# Mutations in a minibinder against a DUF6985 domain-containing protein

The target is a DUF6985 domain-containing protein from Massilia.

Target sequence: MNIPGLGDMTLDEGTDWLCSEPIAIRMLDDAICEIVLEGYEDDPHQEDFHTAITAFLSGGPEVLKAAQAHIFQYYRDVNSRQNATDEGFVAIDTPADVWRHIQFGAEPMVERGDPDERDVYISITCNCDWEREHGLQIVLRNGDTVCKIGPFDGHVTNADAFDDDSLKQVIYRSLA

Starting binder sequence: MIRAELVKIDPKSIKIKAERKDDDGKIIERYLDYLLPDIDPERQADYINRQARMALIFIRSLR

Folding the sequences together gives this model.
Amino acid sequence: MNIPGLGDMTLDEGTDWLCSEPIAIRMLDDAICEIVLEGYEDDPHQEDFHTAITAFLSGGPEVLKAAQAHIFQYYRDVNSRQNATDEGFVAIDTPADVWRHIQFGAEPMVERGDPDERDVYISITCNCDWEREHGLQIVLRNGDTVCKIGPFDGHVTNADAFDDDSLKQVIYRSLA
Amino acid sequence: MIRAELVKIDPKSIKIKAERKDDDGKIIERYLDYLLPDIDPERQADYINRQARMALIFIRSLR
């Protein structure tokens, strides 16, 4: 199967995903990633996936700048529960410094959000130095708009994560 | 080996265990806790299956 922007796709029998060849992702500082799709084959509006993927591949690191302050707040929330002498403690002084503590390379996942909506989301799962149990998830609505960051929880919006539609535009919310 | 499975379900939450072996044969595992939406049972099952699949992405990303 060939998908515009991704080329030939392979079905991964272990996960049941459509997977691309490894691609250098400009938005992710040229990290080499396979991109994976959930639900593309049976989706009645496959063009929405194509649009989101094209936006994602066309964007640069500047698209992620909207996440920077929120990622720093996530760091601060985690850091407030630790002592400086704790194993794994990380000192990050400014919001811009968070990027030095994040590792890209995992497969971005492309999927439609709510079945009743047209939005397609791209989930970027990262390692981060300050929270190694759940890492960092960055989600892009339609491939070009940061809509969620936080520890990995598998949701594409905070509306879904907290079952609260009023949180659809909330990028970061502390977990209780 | 890579797998994810539902290991606990409560009325408002689920716990999924994700695990894989690294190149040295060591087990890497994580437990992921999610809110369980109050929706009909068929949609809940779809939701749980989706979260298990997302957990596979997560466990593959760990180094």
């Amino acid at each position: 199967m060939n998908i515009p922007g991704l080329g030939d796709m392979t079905l991964d029998e272990g996960t049941d995903w459509l997977c691309s060849e490894p691609i250098a992702i400009r938005m992710l500082d040229d990290a080499i990633c396979e991109i994976v799709l959930e639900g593309y084959e049976d989706d009645p509006h496959q063009e929405d996936f194509h649009t989101a993927i094209t936006a994602f591949l066309s964007g640069g690191p500047e698209v992620l700048k909207a996440a920077q302050a929120h990622i720093f707040q996530y760091y601060r929330d985690v850091n407030s529960r630790q002592n400086a002498t704790d194993e794994g403690f990380v000192a990050i002084d400014t919001p811009a410094d968070v990027w030095r503590h994040i590792q890209f390379g995992a497969e971005p996942m492309v999927e439609r959000g709510d079945p009743d909506e047209r939005d397609v989301y791209i989930s970027i799962t990262c390692n981060c130095d300050w929270e190694r149990e759940h890492g960092l998830q960055i989600v892009l609505r339609n491939g070009d708009t940061v809509c969620k960051i936080g520890p990995f929880d598998g949701h594409v919006t905070n509306a879904d994560a907290f079952d609260d539609d009023s949180l659809k535009q909330v990028i970061y919310r502390s977990l209780a | 080996m890579i797998r994810a499975e539902l290991v606990k379900i409560d009325p408002k939450s689920i716990k999924i265990k994700a695990e894989r072996k690294d190149d040295d044969g060591k087990i890497i595992e994580r437990y992921l806790d999610y809110l369980l939406p109050d929706i009909d049972p068929e949609r809940q099952a779809d939701y749980i299956n989706r979260q298990a699949r997302m957990a596979l992405i997560f466990i593959r990303s760990l180094r």

Nothing here is measured experimentally: all structures and effects on binding are model predictions.

## R30P + R50Q

The R30P + R50Q variant's affinity is estimated to be lower than that of the parent sequence, which is retained. In the parent, strand residue Arg30 forms a salt bridge with target Glu133 and hydrogen-bonds to its backbone, while helical Arg50 engages target Glu111 and the Gly154 backbone. The variant cannot be placed reliably, but losing positive charge beside these carboxylates is a plausible cause, and proline may also distort the strand.

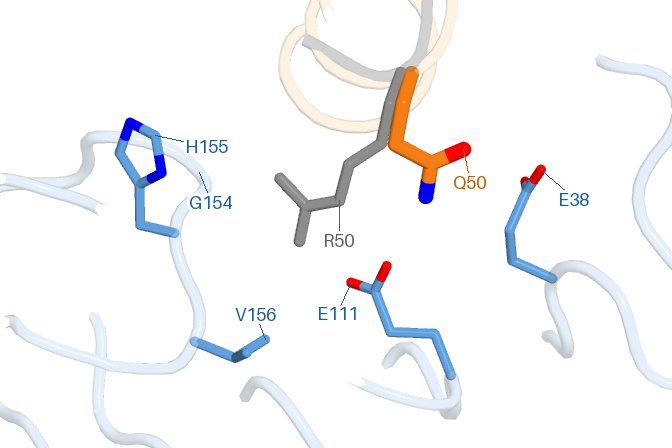
R50Q overlaid on the parent's pose near target Glu38, Glu111 and Gly154, with the old side chain gray, the new one orange and target residues blue. Dashes in these pictures mark polar contacts in a single prediction; the description keeps to bonds found in a majority of the models.

## M54W + R60Y + S61F + L62Y

As for M54W + R60Y + S61F + L62Y, the binder ends up with weaker predicted binding and an uncertain orientation. In the parent, Met54 rests against target Met109, Phe152 and Gly154, Arg60 pairs with Asp12 and Glu107, and the Ser61 backbone hydrogen-bonds to Asn127, which Leu62 only grazes. Four aromatic replacements may crowd the helix and following loop, besides removing the salt bridges.

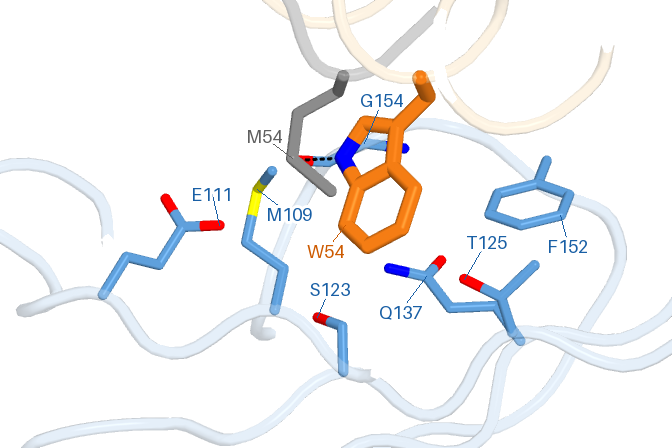
M54W with target Met109, Phe152 and Gly154.

## R53W + S61T

With R53W + S61T, the binder is predicted to underperform the parent sequence. Tryptophan cannot reproduce the salt bridge from binder Arg53 to target Glu38, and threonine adds a methyl group near the helix end. No dependable complex emerges, so neither mutation can be singled out.

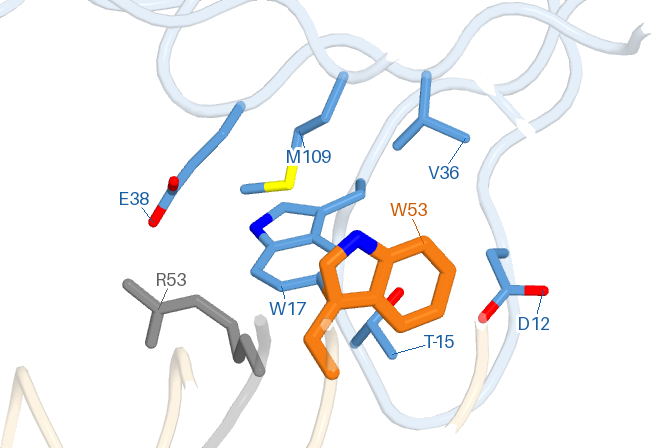
R53W with target Thr15, Trp17 and Glu38.

## Y31N + R43Q

Engineered into the parent sequence, Y31N + R43Q tightens predicted binding, and both mutations are carried forward. Binder Tyr31 only brushes target His134, whereas Asn31 makes backbone hydrogen bonds to Glu133 and His134 and bonds further to Glu133. Helical position 43 has no lasting contact before or after.

Binder Arg30 gains contacts with target Arg132, and Leu32 with His134, suggesting that the strand sits more closely against this loop. In exchange, binder Gln51 loses its hydrogen bond to target His155, and Arg53 leaves Glu38.

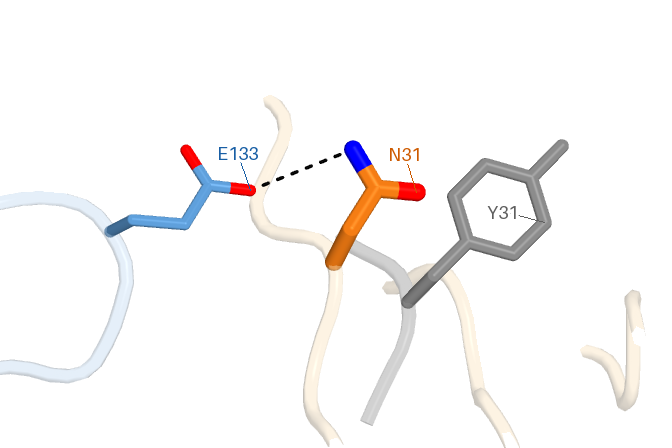
Y31N with target Glu133.

## R50F + R53V

The R50F + R53V variant's affinity is estimated to be far below that of the parent sequence, and its placement is unresolved. In the parent, Arg50 now forms salt bridges with target Glu38 and Glu111, and Arg53 hydrogen-bonds to the Thr15 backbone; both lie against Trp17. The hydrophobic replacements probably leave these glutamates without a charged partner.

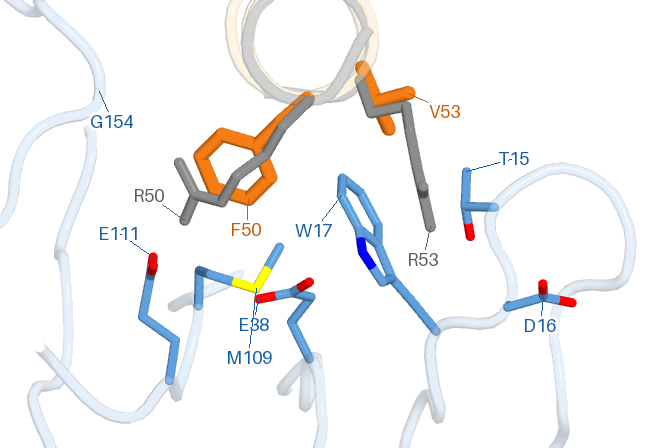
R50F + R53V with target Thr15, Trp17, Glu38 and Glu111.

## R50L + S61V

As for R50L + S61V, the binder ends up binding much worse in the prediction, with no trustworthy complex. Leucine again removes the charge at position 50. Binder Ser61 lies against target Gly105 and Glu107, shares a backbone hydrogen bond with Ala106 and hydrogen-bonds to Thr125. Valine lacks its hydroxyl, so both mutations plausibly sacrifice polar interactions.

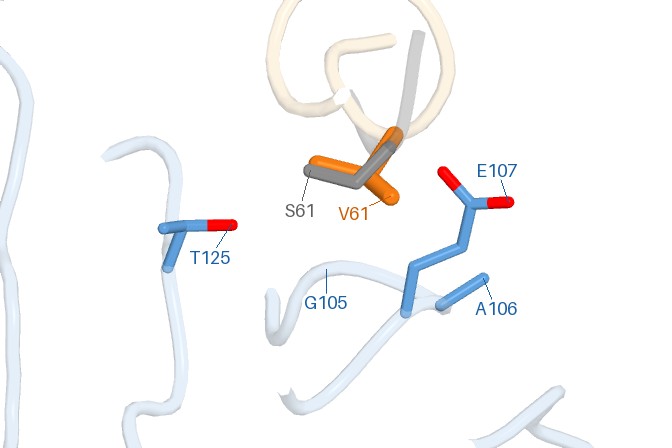
S61V overlaid on the parent's pose near target Gly105, Ala106, Glu107 and Thr125.

## I57H + S61T

With I57H + S61T, the binder is predicted to outperform the parent sequence by a wide margin, and this variant becomes the parent. Helical Ile57 touches target Thr15, Trp17 and Val36. His57 keeps Trp17, reaches Glu107 and Met109, and hydrogen-bonds to the Glu107 backbone. Binder Thr61 preserves the backbone pairing with target Ala106, adds hydrogen bonds to the Ala106 and Glu107 backbones, and exchanges a hydrogen bond to Thr125 for packing.

Binder Arg60 and Leu62 gain packing on target Trp17 and Thr125, respectively, and Arg53 regains Glu38, although some contacts of Arg30, Asn31 and Arg50 lapse. Both new side chains combine packing with hydrogen bonding, which appears to suit this exposed backbone. S61T also occurs in the unfavorable pairing with R53W, so its value may depend on its neighbors.

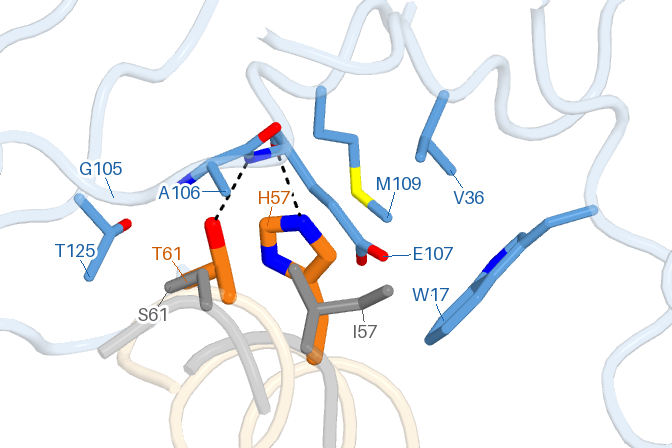
I57H + S61T with target Trp17, Ala106, Glu107, Met109 and Thr125.

## K8E + Y34L + L35E + R53L

Introduced together, K8E + Y34L + L35E + R53L tightens predicted binding, and all four mutations are carried forward. Position 8, on the first strand, stays clear of the target. Binder Leu34 replaces tyrosine against target Asp153, while Glu35 largely gives up leucine's contact with Phe162. Leu53 loses arginine's polar bonds but lies against target Thr15 and Trp17, a reasonable setting for an aliphatic chain.

Binder Arg50 takes over the salt bridge to target Glu38 while releasing Gly154, which may make Arg53 dispensable. Binder Arg30 gains a hydrogen bond to target Asn127, and the Asp33 backbone gains one to His134. No single mutation can be credited.

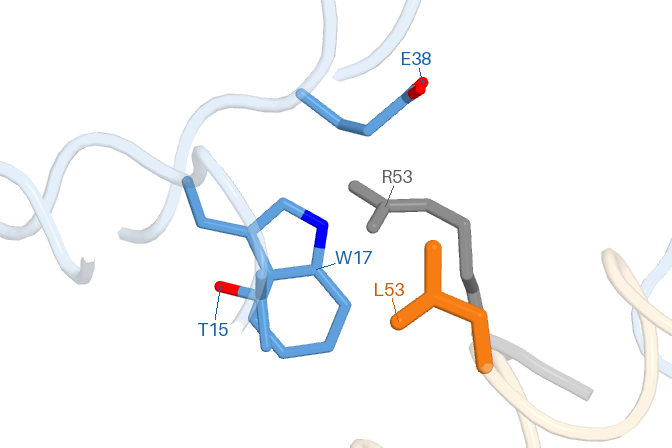
R53L with target Thr15, Trp17 and Glu38.

## L34I + F58H

The L34I + F58H variant's affinity is estimated to be much lower than that of the parent sequence. Binder Ile34 scarcely reaches target Asp153, which Leu34 contacts. Helical Phe58 fits against target Thr125, His134 and Phe152, whereas His58 retains only Phe152. The smaller, more polar ring probably fills this site less well, though altered branching at position 34 may contribute.

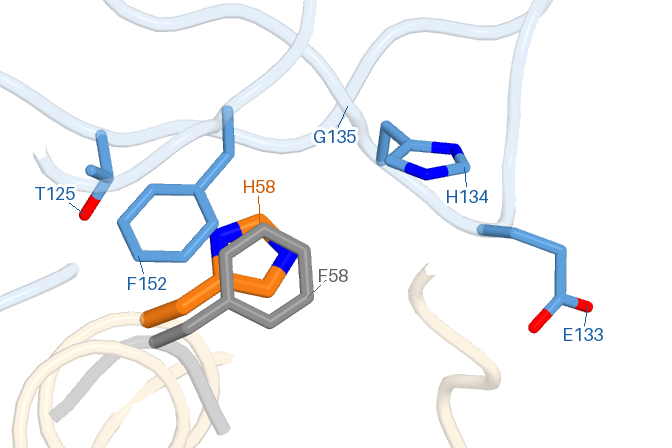
F58H with target Thr125, His134 and Phe152.

## E29V + H57R

As for E29V + H57R, the binder ends up with far weaker predicted binding. Strand position 29 remains marginal to target Glu133. Binder Arg57 keeps histidine's contacts with target Trp17 and Met109 and its backbone hydrogen bond, but no longer packs against Glu107. Binder Arg60 loses packing on target Trp17 and Glu107, and Thr61 loses its backbone pairing with Ala106. The longer side chain may unsettle the helix end, outweighing Arg50's recovered hydrogen bond to Gly154.

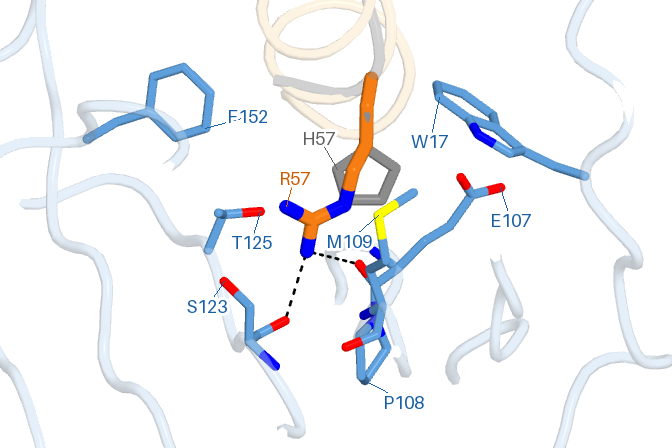
H57R with target Trp17, Glu107 and Met109.

## D33E + F58D

With D33E + F58D, the binder is predicted to fall far short of the parent sequence, and its position is uncertain. Binder Asp33 bonds to target His134 through its backbone, which glutamate could in principle also do. F58D is the likelier liability, since it replaces an aromatic ring with a short carboxylate beside target Phe152 on an already acidic surface.

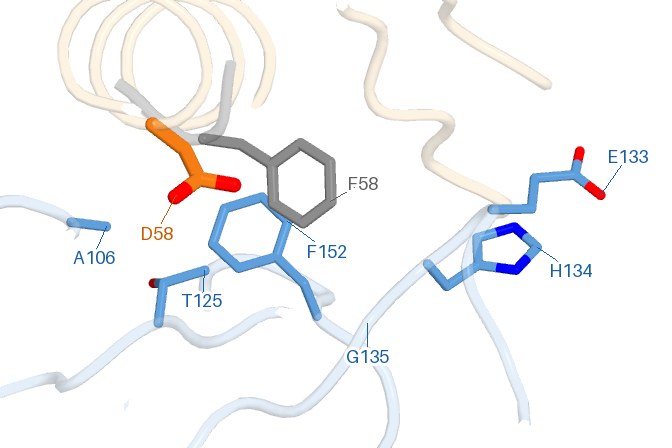
F58D with target Thr125, His134 and Phe152.

## N31G + Q51E

Engineered into the parent sequence, N31G + Q51E greatly loosens predicted binding and leaves no well-defined complex. Binder Asn31 makes a backbone hydrogen bond to target Glu133, and glycine may make this strand too flexible. Helical Gln51 hydrogen-bonds to the target Asp153 backbone. Glutamate lacks the amide donor and brings negative charge near that aspartate.

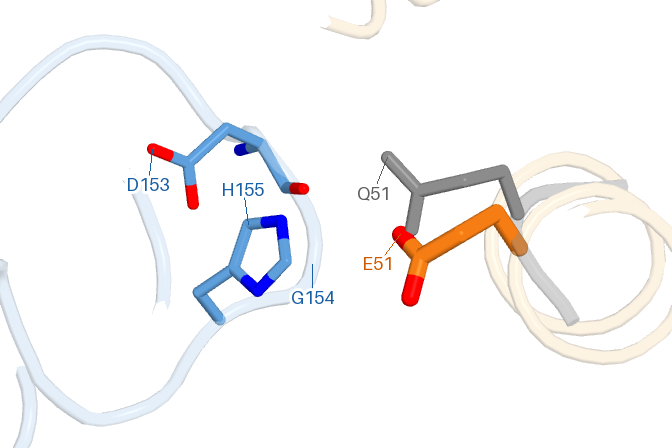
Q51E with target Asp153, Gly154 and His155.

## D40P + M54Q + F58Y + T61S

The D40P + M54Q + F58Y + T61S variant's affinity is estimated to be far lower than that of the parent sequence, with no reliable binding mode. Loop residue Asp40 has no persistent target contact, though proline could affect the fold. Gln54 adds polarity where methionine meets target Met109 and Gly154, Tyr58 adds a hydroxyl near Thr125, and Ser61 lacks threonine's methyl group. Poorer packing along the helix is plausible, but the effects cannot be separated.

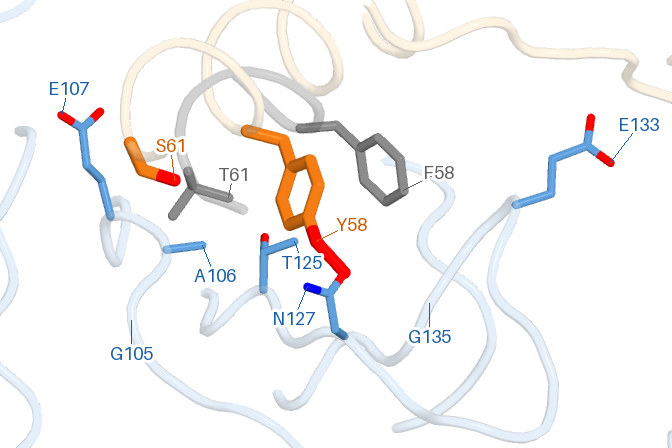
F58Y + T61S with target Ala106, Glu107, Thr125 and Glu133.

## F58L + R60Y

As for F58L + R60Y, the binder ends up binding much worse in the model, which cannot settle on a placement. Leu58 stays hydrophobic but offers no ring to target His134 and Phe152. Tyr60 might still lie against target Trp17, yet cannot replace arginine's salt bridges to Asp12 and Glu107. Either loss could matter.

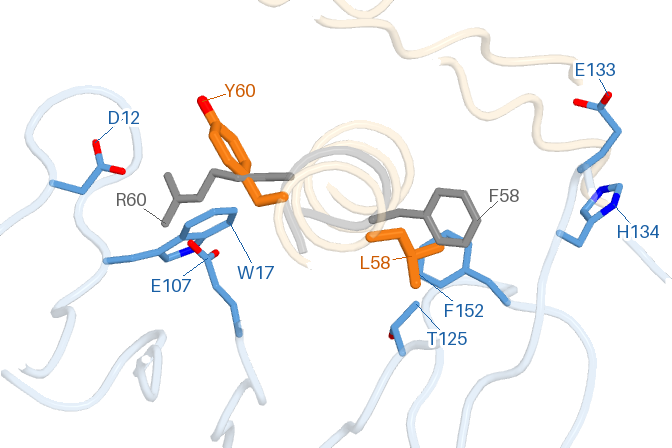
F58L + R60Y overlaid on the parent's pose near target Asp12, Trp17, Glu107, His134 and Phe152.

## R50F + L62R

With R50F + L62R, the binder is predicted to underperform the parent sequence severely, and no credible complex is obtained. Phe50 forfeits the salt bridges to target Glu38 and Glu111. Arg62 puts a long, charged chain where leucine nestles against target Thr125, Cys126 and Asn127. Net charge is unchanged, suggesting that its location matters.

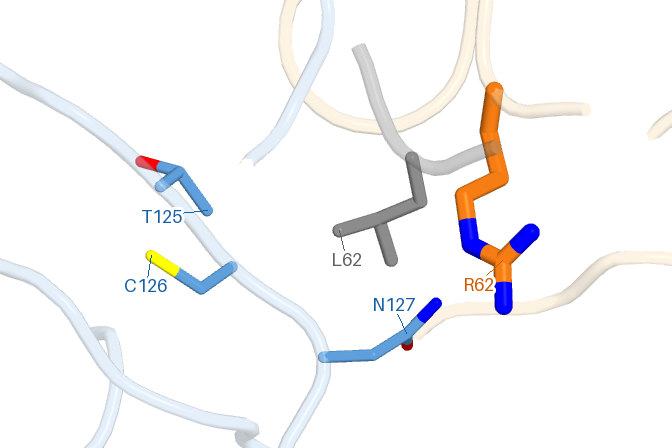
L62R overlaid on the parent's pose near target Thr125, Cys126 and Asn127.

## R60Y + L62I

Applied to the parent sequence, R60Y + L62I sharply loosens predicted binding and leaves the binder's orientation in doubt. Ile62 preserves hydrophobicity but changes the shape presented to target Thr125, Cys126 and Asn127. Tyr60 again removes the salt bridges to target Asp12 and Glu107. Every variant containing R60Y fares worse, which implicates it without isolating it.

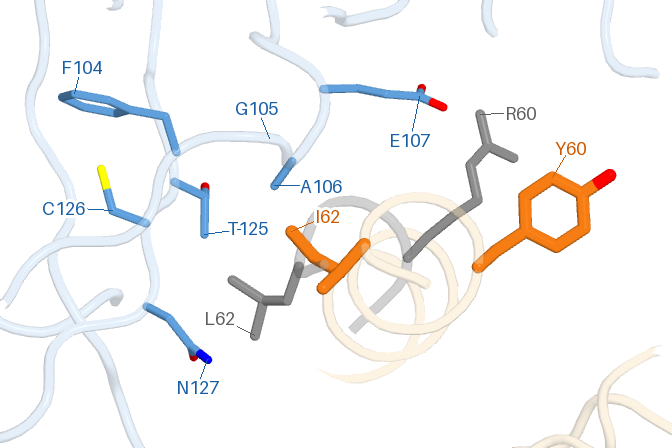
R60Y + L62I with target Glu107, Thr125, Cys126 and Asn127.

## Final design and target preferences

The best design carries K8E + Y31N + Y34L + L35E + R43Q + R53L + I57H + S61T. It is predicted to bind far better than the starting binder, with a confidently modelled interface.

Final binder sequence: MIRAELVEIDPKSIKIKAERKDDDGKIIERNLDLELPDIDPEQQADYINRQALMALHFIRTLR

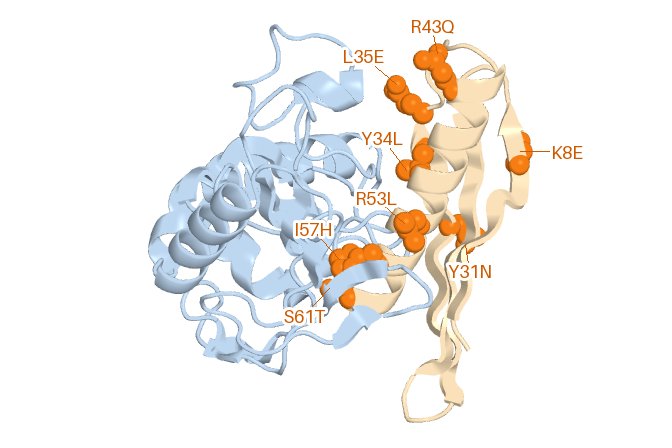
The final complex, with the target pale blue, the binder pale orange and side chains that differ from the start as orange spheres.

The predictions favor a helix with arginines at positions 50 and 60, facing target Glu38 and Glu111, and Asp12 and Glu107, respectively. Between them, they favor hydrophobic Leu53 against target Trp17, Met54 against Met109, and Phe58 against Thr125, His134 and Phe152. Binder His57 and Thr61 supply compact hydrogen-bonding groups for the target backbone at Ala106 and Glu107, followed by Leu62 packing near Cys126. Binder Tyr47 and Gln51 provide polar partners for target His155 and the Asp153 backbone.

On the strand, the favored arrangement has Arg30 and the backbones of Asn31 and Asp33 bonding to the target loop from Arg132 to His134, with Leu32 against Phe152 and Leu34 against Asp153.

The predictions disfavor neutralizing Arg50 or Arg60, replacing Phe58, putting arginine at position 57, crowding the helix end with aromatics, adding acidic side chains at 51 or 58, and placing proline or glycine in the contacting strand. Because every variant combines mutations, these preferences for individual positions remain inferences.